Mutating a nanobody against a bacterial four helix bundle protein

The target is a bacterial four helix bundle protein: MNSFRELTVWQQSMILVEEVYTITKQFPNDETFGLTSQMRRATVSIPSNIAEGYVRKNTKEYIHFLYIALGSLGELDTQIEIADRLKYFQTQKELTSRITEIRQMLYGLIQALKRKIQ

The starting binder is a nanobody, numbered sequentially rather than by an antibody scheme: DVQLVESGGGLVQAGGSLRLSCAASGFTFSDYTMYWGRQAPGKGREWVSGISADDGTAYYASSVKGRFTISRDNAKNTLYLQMNNLKPEDTALYYCATMRFDDPEKVKPLFYWGQGTQVTVSS

The two are predicted to dock like this:
């Protein structure tokens, strides 16, 4: 049975979720309902929208959910930079590379799907 | 077949500039998001910049942001990287790349990259 769980982009996004939850545990308590909550929401949205788009039987809907995931990745990328500038943690090269590769895979999937409907 | 051929590398003093080019063939260039990566001696590959096929949105690694500019000319099937204020740590083999899902039902993407062009920045 084909599953979104086999998609490399989904698997990498799930790892990103774990990283963000670990990172945000070290944030100041006064961020609990601020940056911590916002980052956790943004990161969970990425694999969630990939999975939802995948299970739809409509290519245009799949593209739509992948764009939502891409938007959440951009939001999260910005929030990570904010947290780094505020000295809440120090961004590691592995995290930056994972975000970049997820972005690459989202764009690649969207472009392949767009070619399919042309 | 997909071919990516980089040029424009060379030896430059710190603070200098170089412009890299990547000539692409074997695919519809305008449909694909394009990337620059680099590999310093004895180090792993790192992504430097990318430019989306969709809306031309560019992104940059934090180490090069504000110094490097990616661009593309779809009429010439050519990708560019303008590198300003070069530093010794920018010394690397620079390669252009693209990622394809030839079949969107495939589990894994396919990466294509060129042989690269050497950039050496002397202090």

Nothing here has been measured, and all structures and effects on binding are computed predictions.

1. Should I expect P109→D, in the binder's CDR3 loop, to leave binding intact, or change it? Expect a large change for the worse. The proline rests against target M105, whereas the mutant has no reliable pose, probably because a charge suits that greasy spot poorly. The starting design remains the parent sequence, on which the next mutant is built.

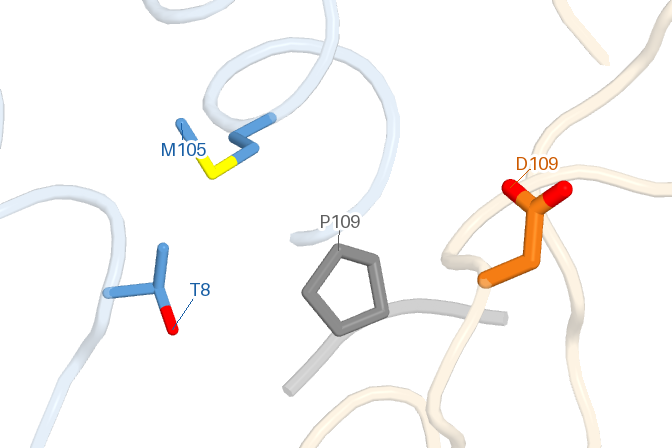
P109→D overlaid on the parent pose, with the old side chain gray, the new one orange and target T8 and M105 blue. Dashes in these pictures mark polar contacts in a single prediction; the discussion ignores those that don't recur across predictions.

2. Will Y35→K in CDR1 and S52→Y in CDR2 let the binder engage more strongly? No, about as strongly, by prediction. The lysine nearly loses the old contact with target Q104, while the new tyrosine trades target Y107 for T100 and R103. The pose shifts, and gains and losses appear to cancel. Neither mutation is kept.

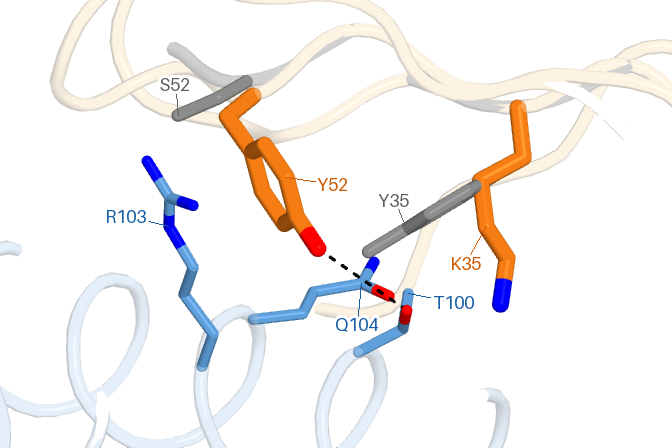
Y35→K and S52→Y near target T100, R103 and Q104, with the parent overlaid on the new pose.

3. With A53→S and D54→E in CDR2, is predicted binding tightened or loosened? Seemingly neither. Serine adds a hydrogen bond to target Q111, though binder S52 slips off target Y107. Glutamate preserves aspartate's hydrogen bond to target Y67 and salt bridge to K114, suggesting that either acid serves. The parent sequence stands.

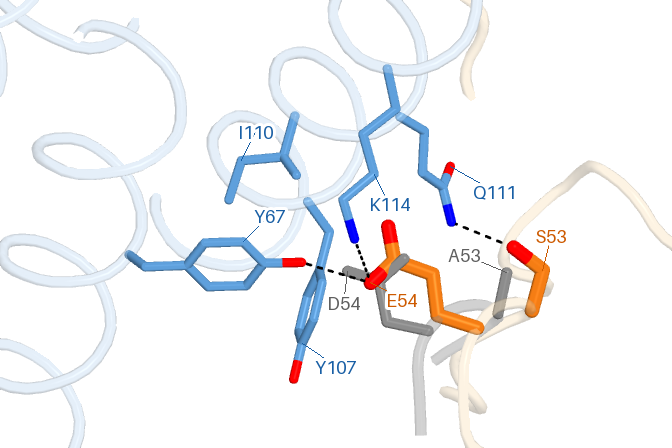
A53→S and D54→E beside target Y67, Q111 and K114.

4. After D31→L in CDR1 and Y59→D in CDR2, does predicted binding go down? Yes, it does, and both are dropped. Binder D31 only grazes target Q111 and R115, while Y59 lies against target R103. Losing that ring may matter, but the mutant cannot be placed with confidence and neither mutation is tested alone.

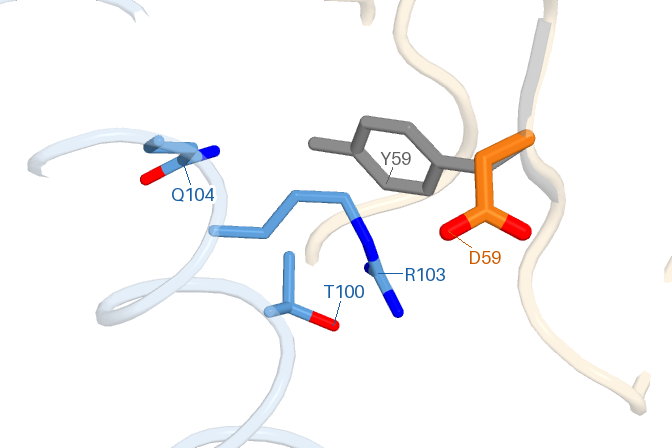
Y59→D overlaid on the parent pose, near target T100, R103 and Q104.

5. Should I expect D54→Y in CDR2 to preserve binding, or change it? Expect a change for the worse, so aspartate stays. Its links to target Y67 and K114 give way to an uncertain pose, plausibly because neutral tyrosine cannot form the salt bridge.

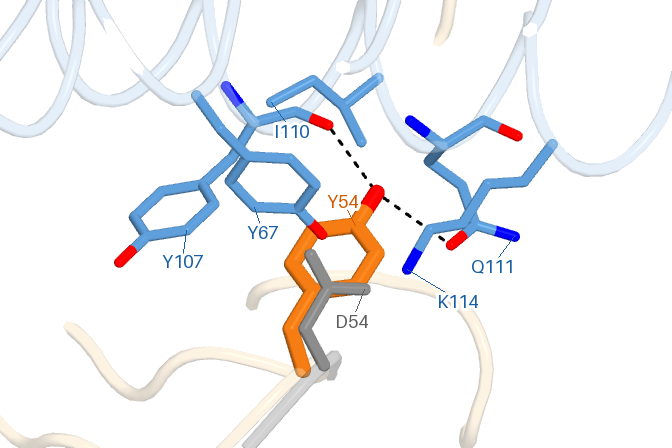
D54→Y beside target Y67, Y107 and K114.

6. Will K106→L in CDR3 let the binder engage more strongly? Yes, more strongly, according to the prediction. Lysine merely brushes target L7, but leucine settles against target L109, A112, L113 and K116. Covering this largely hydrophobic patch likely explains the gain, along with new contacts from binder V107, P109 and F111. This mutant becomes the parent sequence.

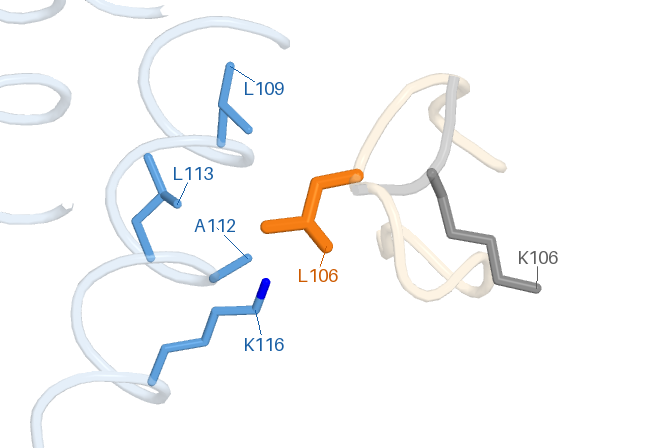
K106→L with target L109, A112, L113 and K116.

7. With Y32→R in CDR1 and V107→P in CDR3, is modelled binding tightened or loosened? Greatly loosened, by the look of it, with no dependable pose. Binder Y32 leans on target R115, which could repel an arginine. Binder V107 touches target E6 and L7 and hydrogen bonds to T8 backbone to backbone, a pairing proline might disrupt. Either could be responsible, and both are discarded.

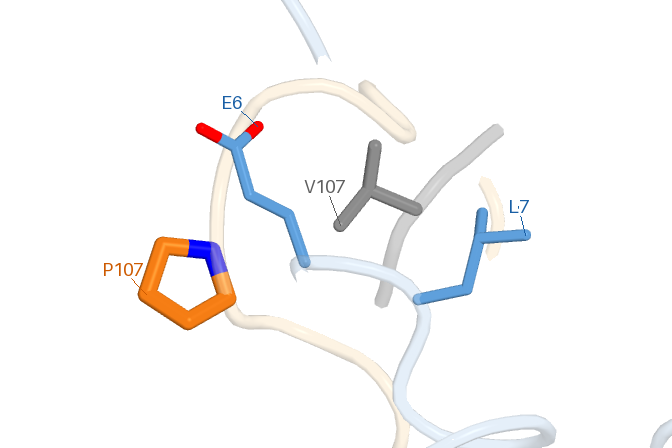
V107→P overlaid on the parent pose, beside target E6 and L7.

8. After D31→S in CDR1 and F101→L in CDR3, does predicted binding fall? Yes, steeply, and neither is kept. Binder D31 scarcely reaches the target, whereas F101 covers target G108 and L109. The mutant's pose is unresolved, and the lost ring is the likelier, though unproven, cause.

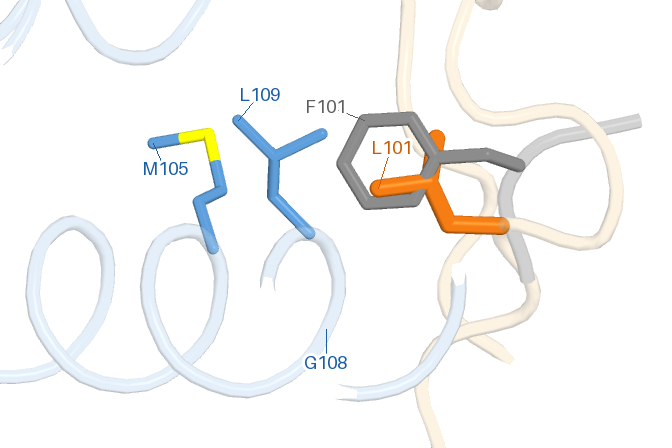
F101→L beside target M105, G108 and L109.

9. Should I expect Y35→R in CDR1 to leave binding intact? No, expect it to worsen, so tyrosine stays. Arginine retains the contact with target Q104 and even adds a hydrogen bond, while binder F111 loses touch with that glutamine. These contacts do not clearly explain the decline.

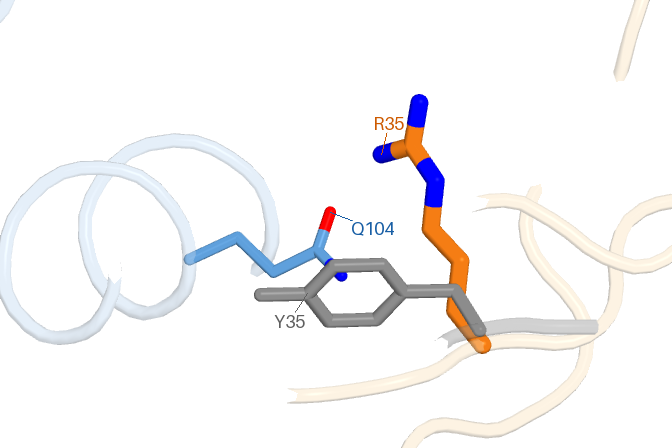
Y35→R next to target Q104.

10. Will D54→R in CDR2 make the binder hold more strongly? No, far less strongly in the prediction, with no trustworthy pose. The aspartate pairs with target K114, so reversing its charge presumably turns attraction into repulsion. The parent sequence is unchanged.

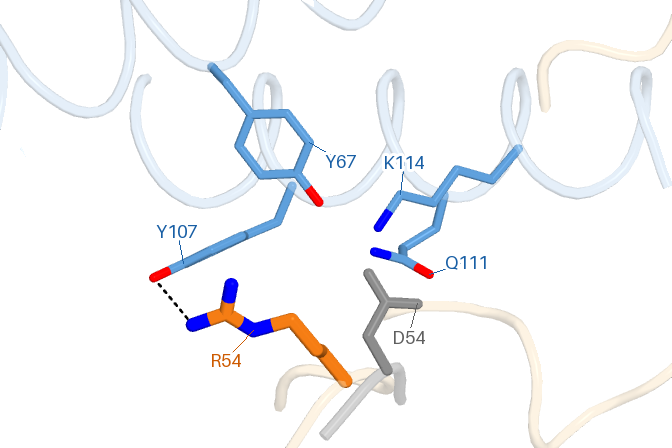
D54→R with target Y67, Q111 and K114.

11. With Y59→R in CDR2 and F101→L in CDR3, is computed binding tightened or loosened? Sharply loosened, it appears, and both are set aside. Binder Y59 now lies against target Y107 and hydrogen bonds to it, while F101 covers target G108 and L109. Without these rings no clear pose emerges. Both mutants carrying F101→L fare badly, which casts suspicion on it without isolating it.

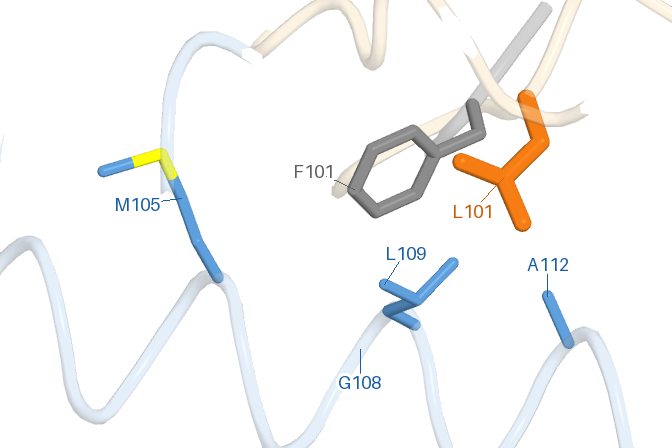
F101→L near target M105, G108, L109 and A112.

12. After M99→L in CDR3, does predicted binding go down? Yes, a long way, so methionine stays. It spans target Q104 and M105, whereas leucine meets M105 and G108. That modest shift hardly explains so large a loss, though a flexible, unbranched chain may fit here better than a branched one.

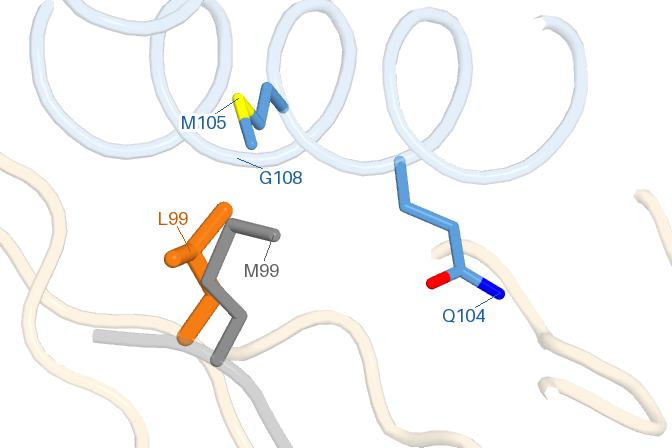
M99→L beside target Q104, M105 and G108.

13. Should I expect Y32→W and T33→N in CDR1 to leave binding intact, or change it? Expect it to stay roughly intact. Tryptophan rests on target R115 as tyrosine does. Asparagine gives up threonine's hydrogen bonds to target Q111, perhaps offset by a new one from the backbone of binder D31. Neither is carried forward.

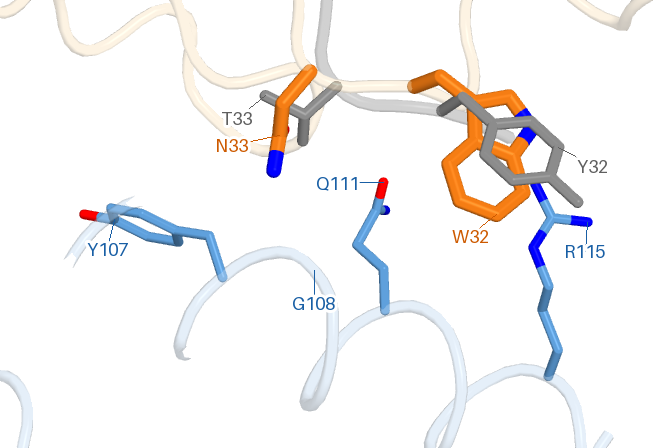
Y32→W and T33→N near target Y107, Q111 and R115.

14. Will Y32→N in CDR1 and S52→I in CDR2 let the binder engage more strongly? Yes, stronger binding is predicted, and both enter the parent sequence. Serine has no lasting contact here, while isoleucine lies against target Y107. Asparagine largely gives up tyrosine's contact with target R115, and binder R100 now sits near that like charge. The added hydrophobic contact may outweigh this, but the pair's effects cannot be separated.

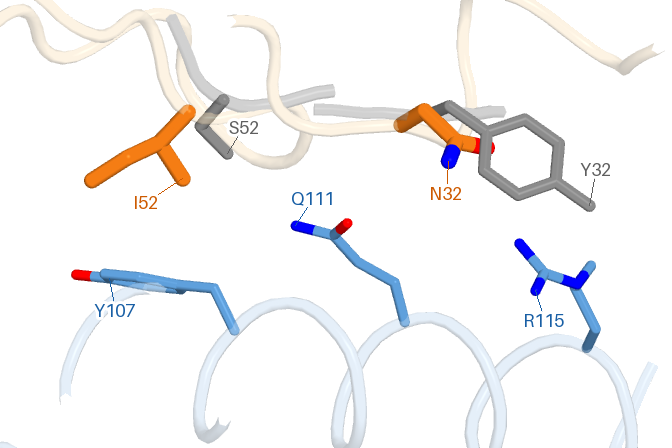
Y32→N and S52→I with target Y107, Q111 and R115.

15. With I52→W in CDR2 and E105→H in CDR3, is predicted binding tightened or loosened? Loosened, it seems, so neither is kept. Tryptophan retains the contact with target Y107, adds a hydrogen bond to it and reaches R103. Histidine grazes target N2, where glutamate has no steady partner. Binder F101 loses target M105, but the contacts give no clear explanation.

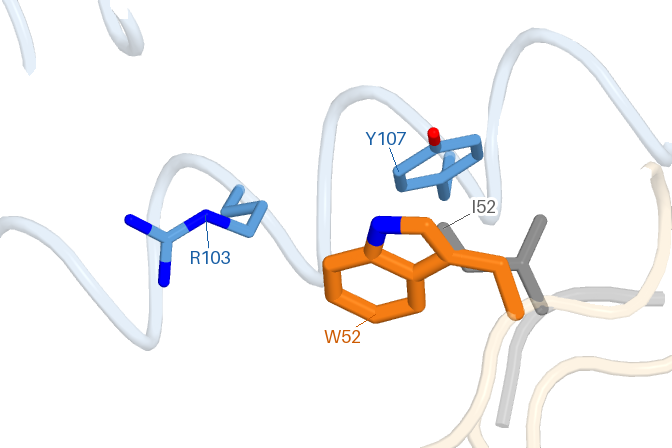
I52→W beside target R103 and Y107.

16. After F101→Y and F111→Q in CDR3, does predicted binding go down? No, it goes up instead, and both join the parent sequence. Tyrosine keeps the ring against target M105, G108 and L109 and adds a hydrogen bond to the M105 backbone. Glutamine replaces phenylalanine's packing against target Q104 with a hydrogen bond. Either new bond, or both, may contribute.

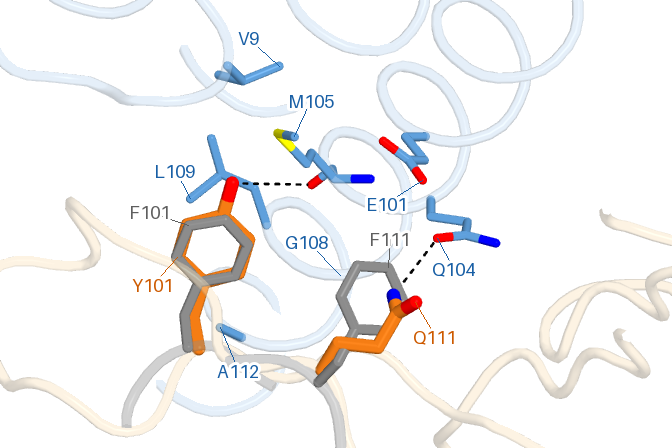
F101→Y and F111→Q with target Q104, M105, G108 and L109.

17. Should I expect T33→Y in CDR1 and V107→H in CDR3 to preserve binding, or change it? Expect it to become much worse, so both are dropped. Threonine only skims target Y107, while valine sits against target E6 and L7 and pairs with the T8 backbone. Either larger side chain might crowd the interface, but no reliable pose shows how.

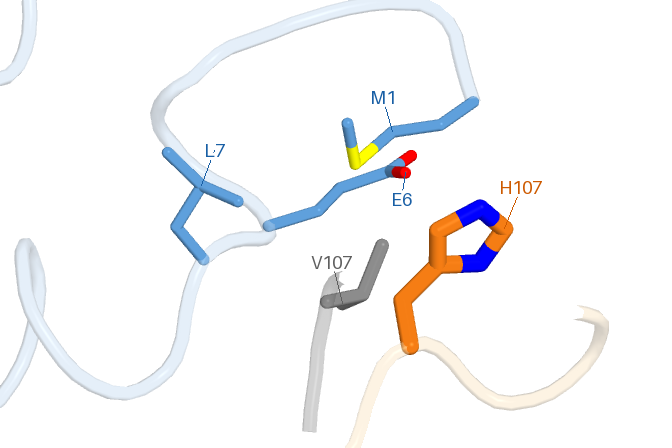
V107→H overlaid on the parent pose, near target M1, E6 and L7.

The best design is mutant 16, which carries Y32→N, S52→I, F101→Y, K106→L and F111→Q and is predicted to bind far better than the start: DVQLVESGGGLVQAGGSLRLSCAASGFTFSDNTMYWGRQAPGKGREWVSGIIADDGTAYYASSVKGRFTISRDNAKNTLYLQMNNLKPEDTALYYCATMRYDDPELVKPLQYWGQGTQVTVSS

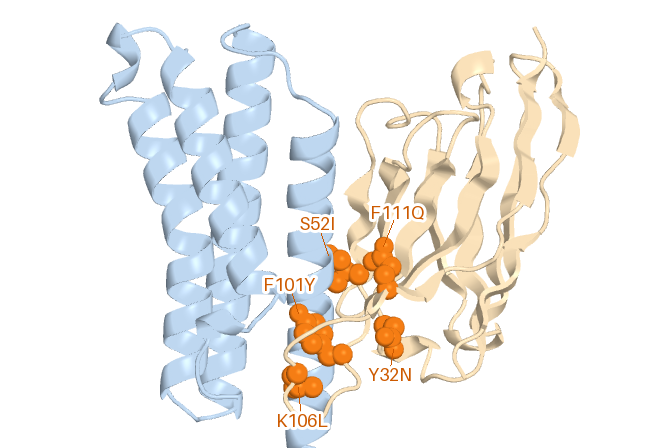
The final complex, with the target pale blue, the binder pale orange and side chains that differ from the start as orange spheres.

Against this target, the predictions favor a largely hydrophobic CDR3 face. Binder L106, the only gain traced to a single mutation, covers target L109, A112 and L113. Around target M105, the binder does best with methionine at 99, an aromatic ring at 101 and proline at 109, while its V107 pairs with the backbone of target T8. Binder Y101 and Q111, favored as a pair, add hydrogen bonds.

Elsewhere, the predictions favor an acid at binder position 54, facing target K114. Binder Y35 and framework W47 rest on target Q104, binder I52 on target Y107, and binder Y59 on target R103.

They disfavor losing that acid, or giving the binder aspartate at 109, arginine at 35 or even the similarly sized leucine at 99. Less certainly, since the evidence comes from paired mutations, they also argue against removing the rings at binder positions 59 and 101, replacing V107 with proline or histidine, or enlarging I52 to tryptophan.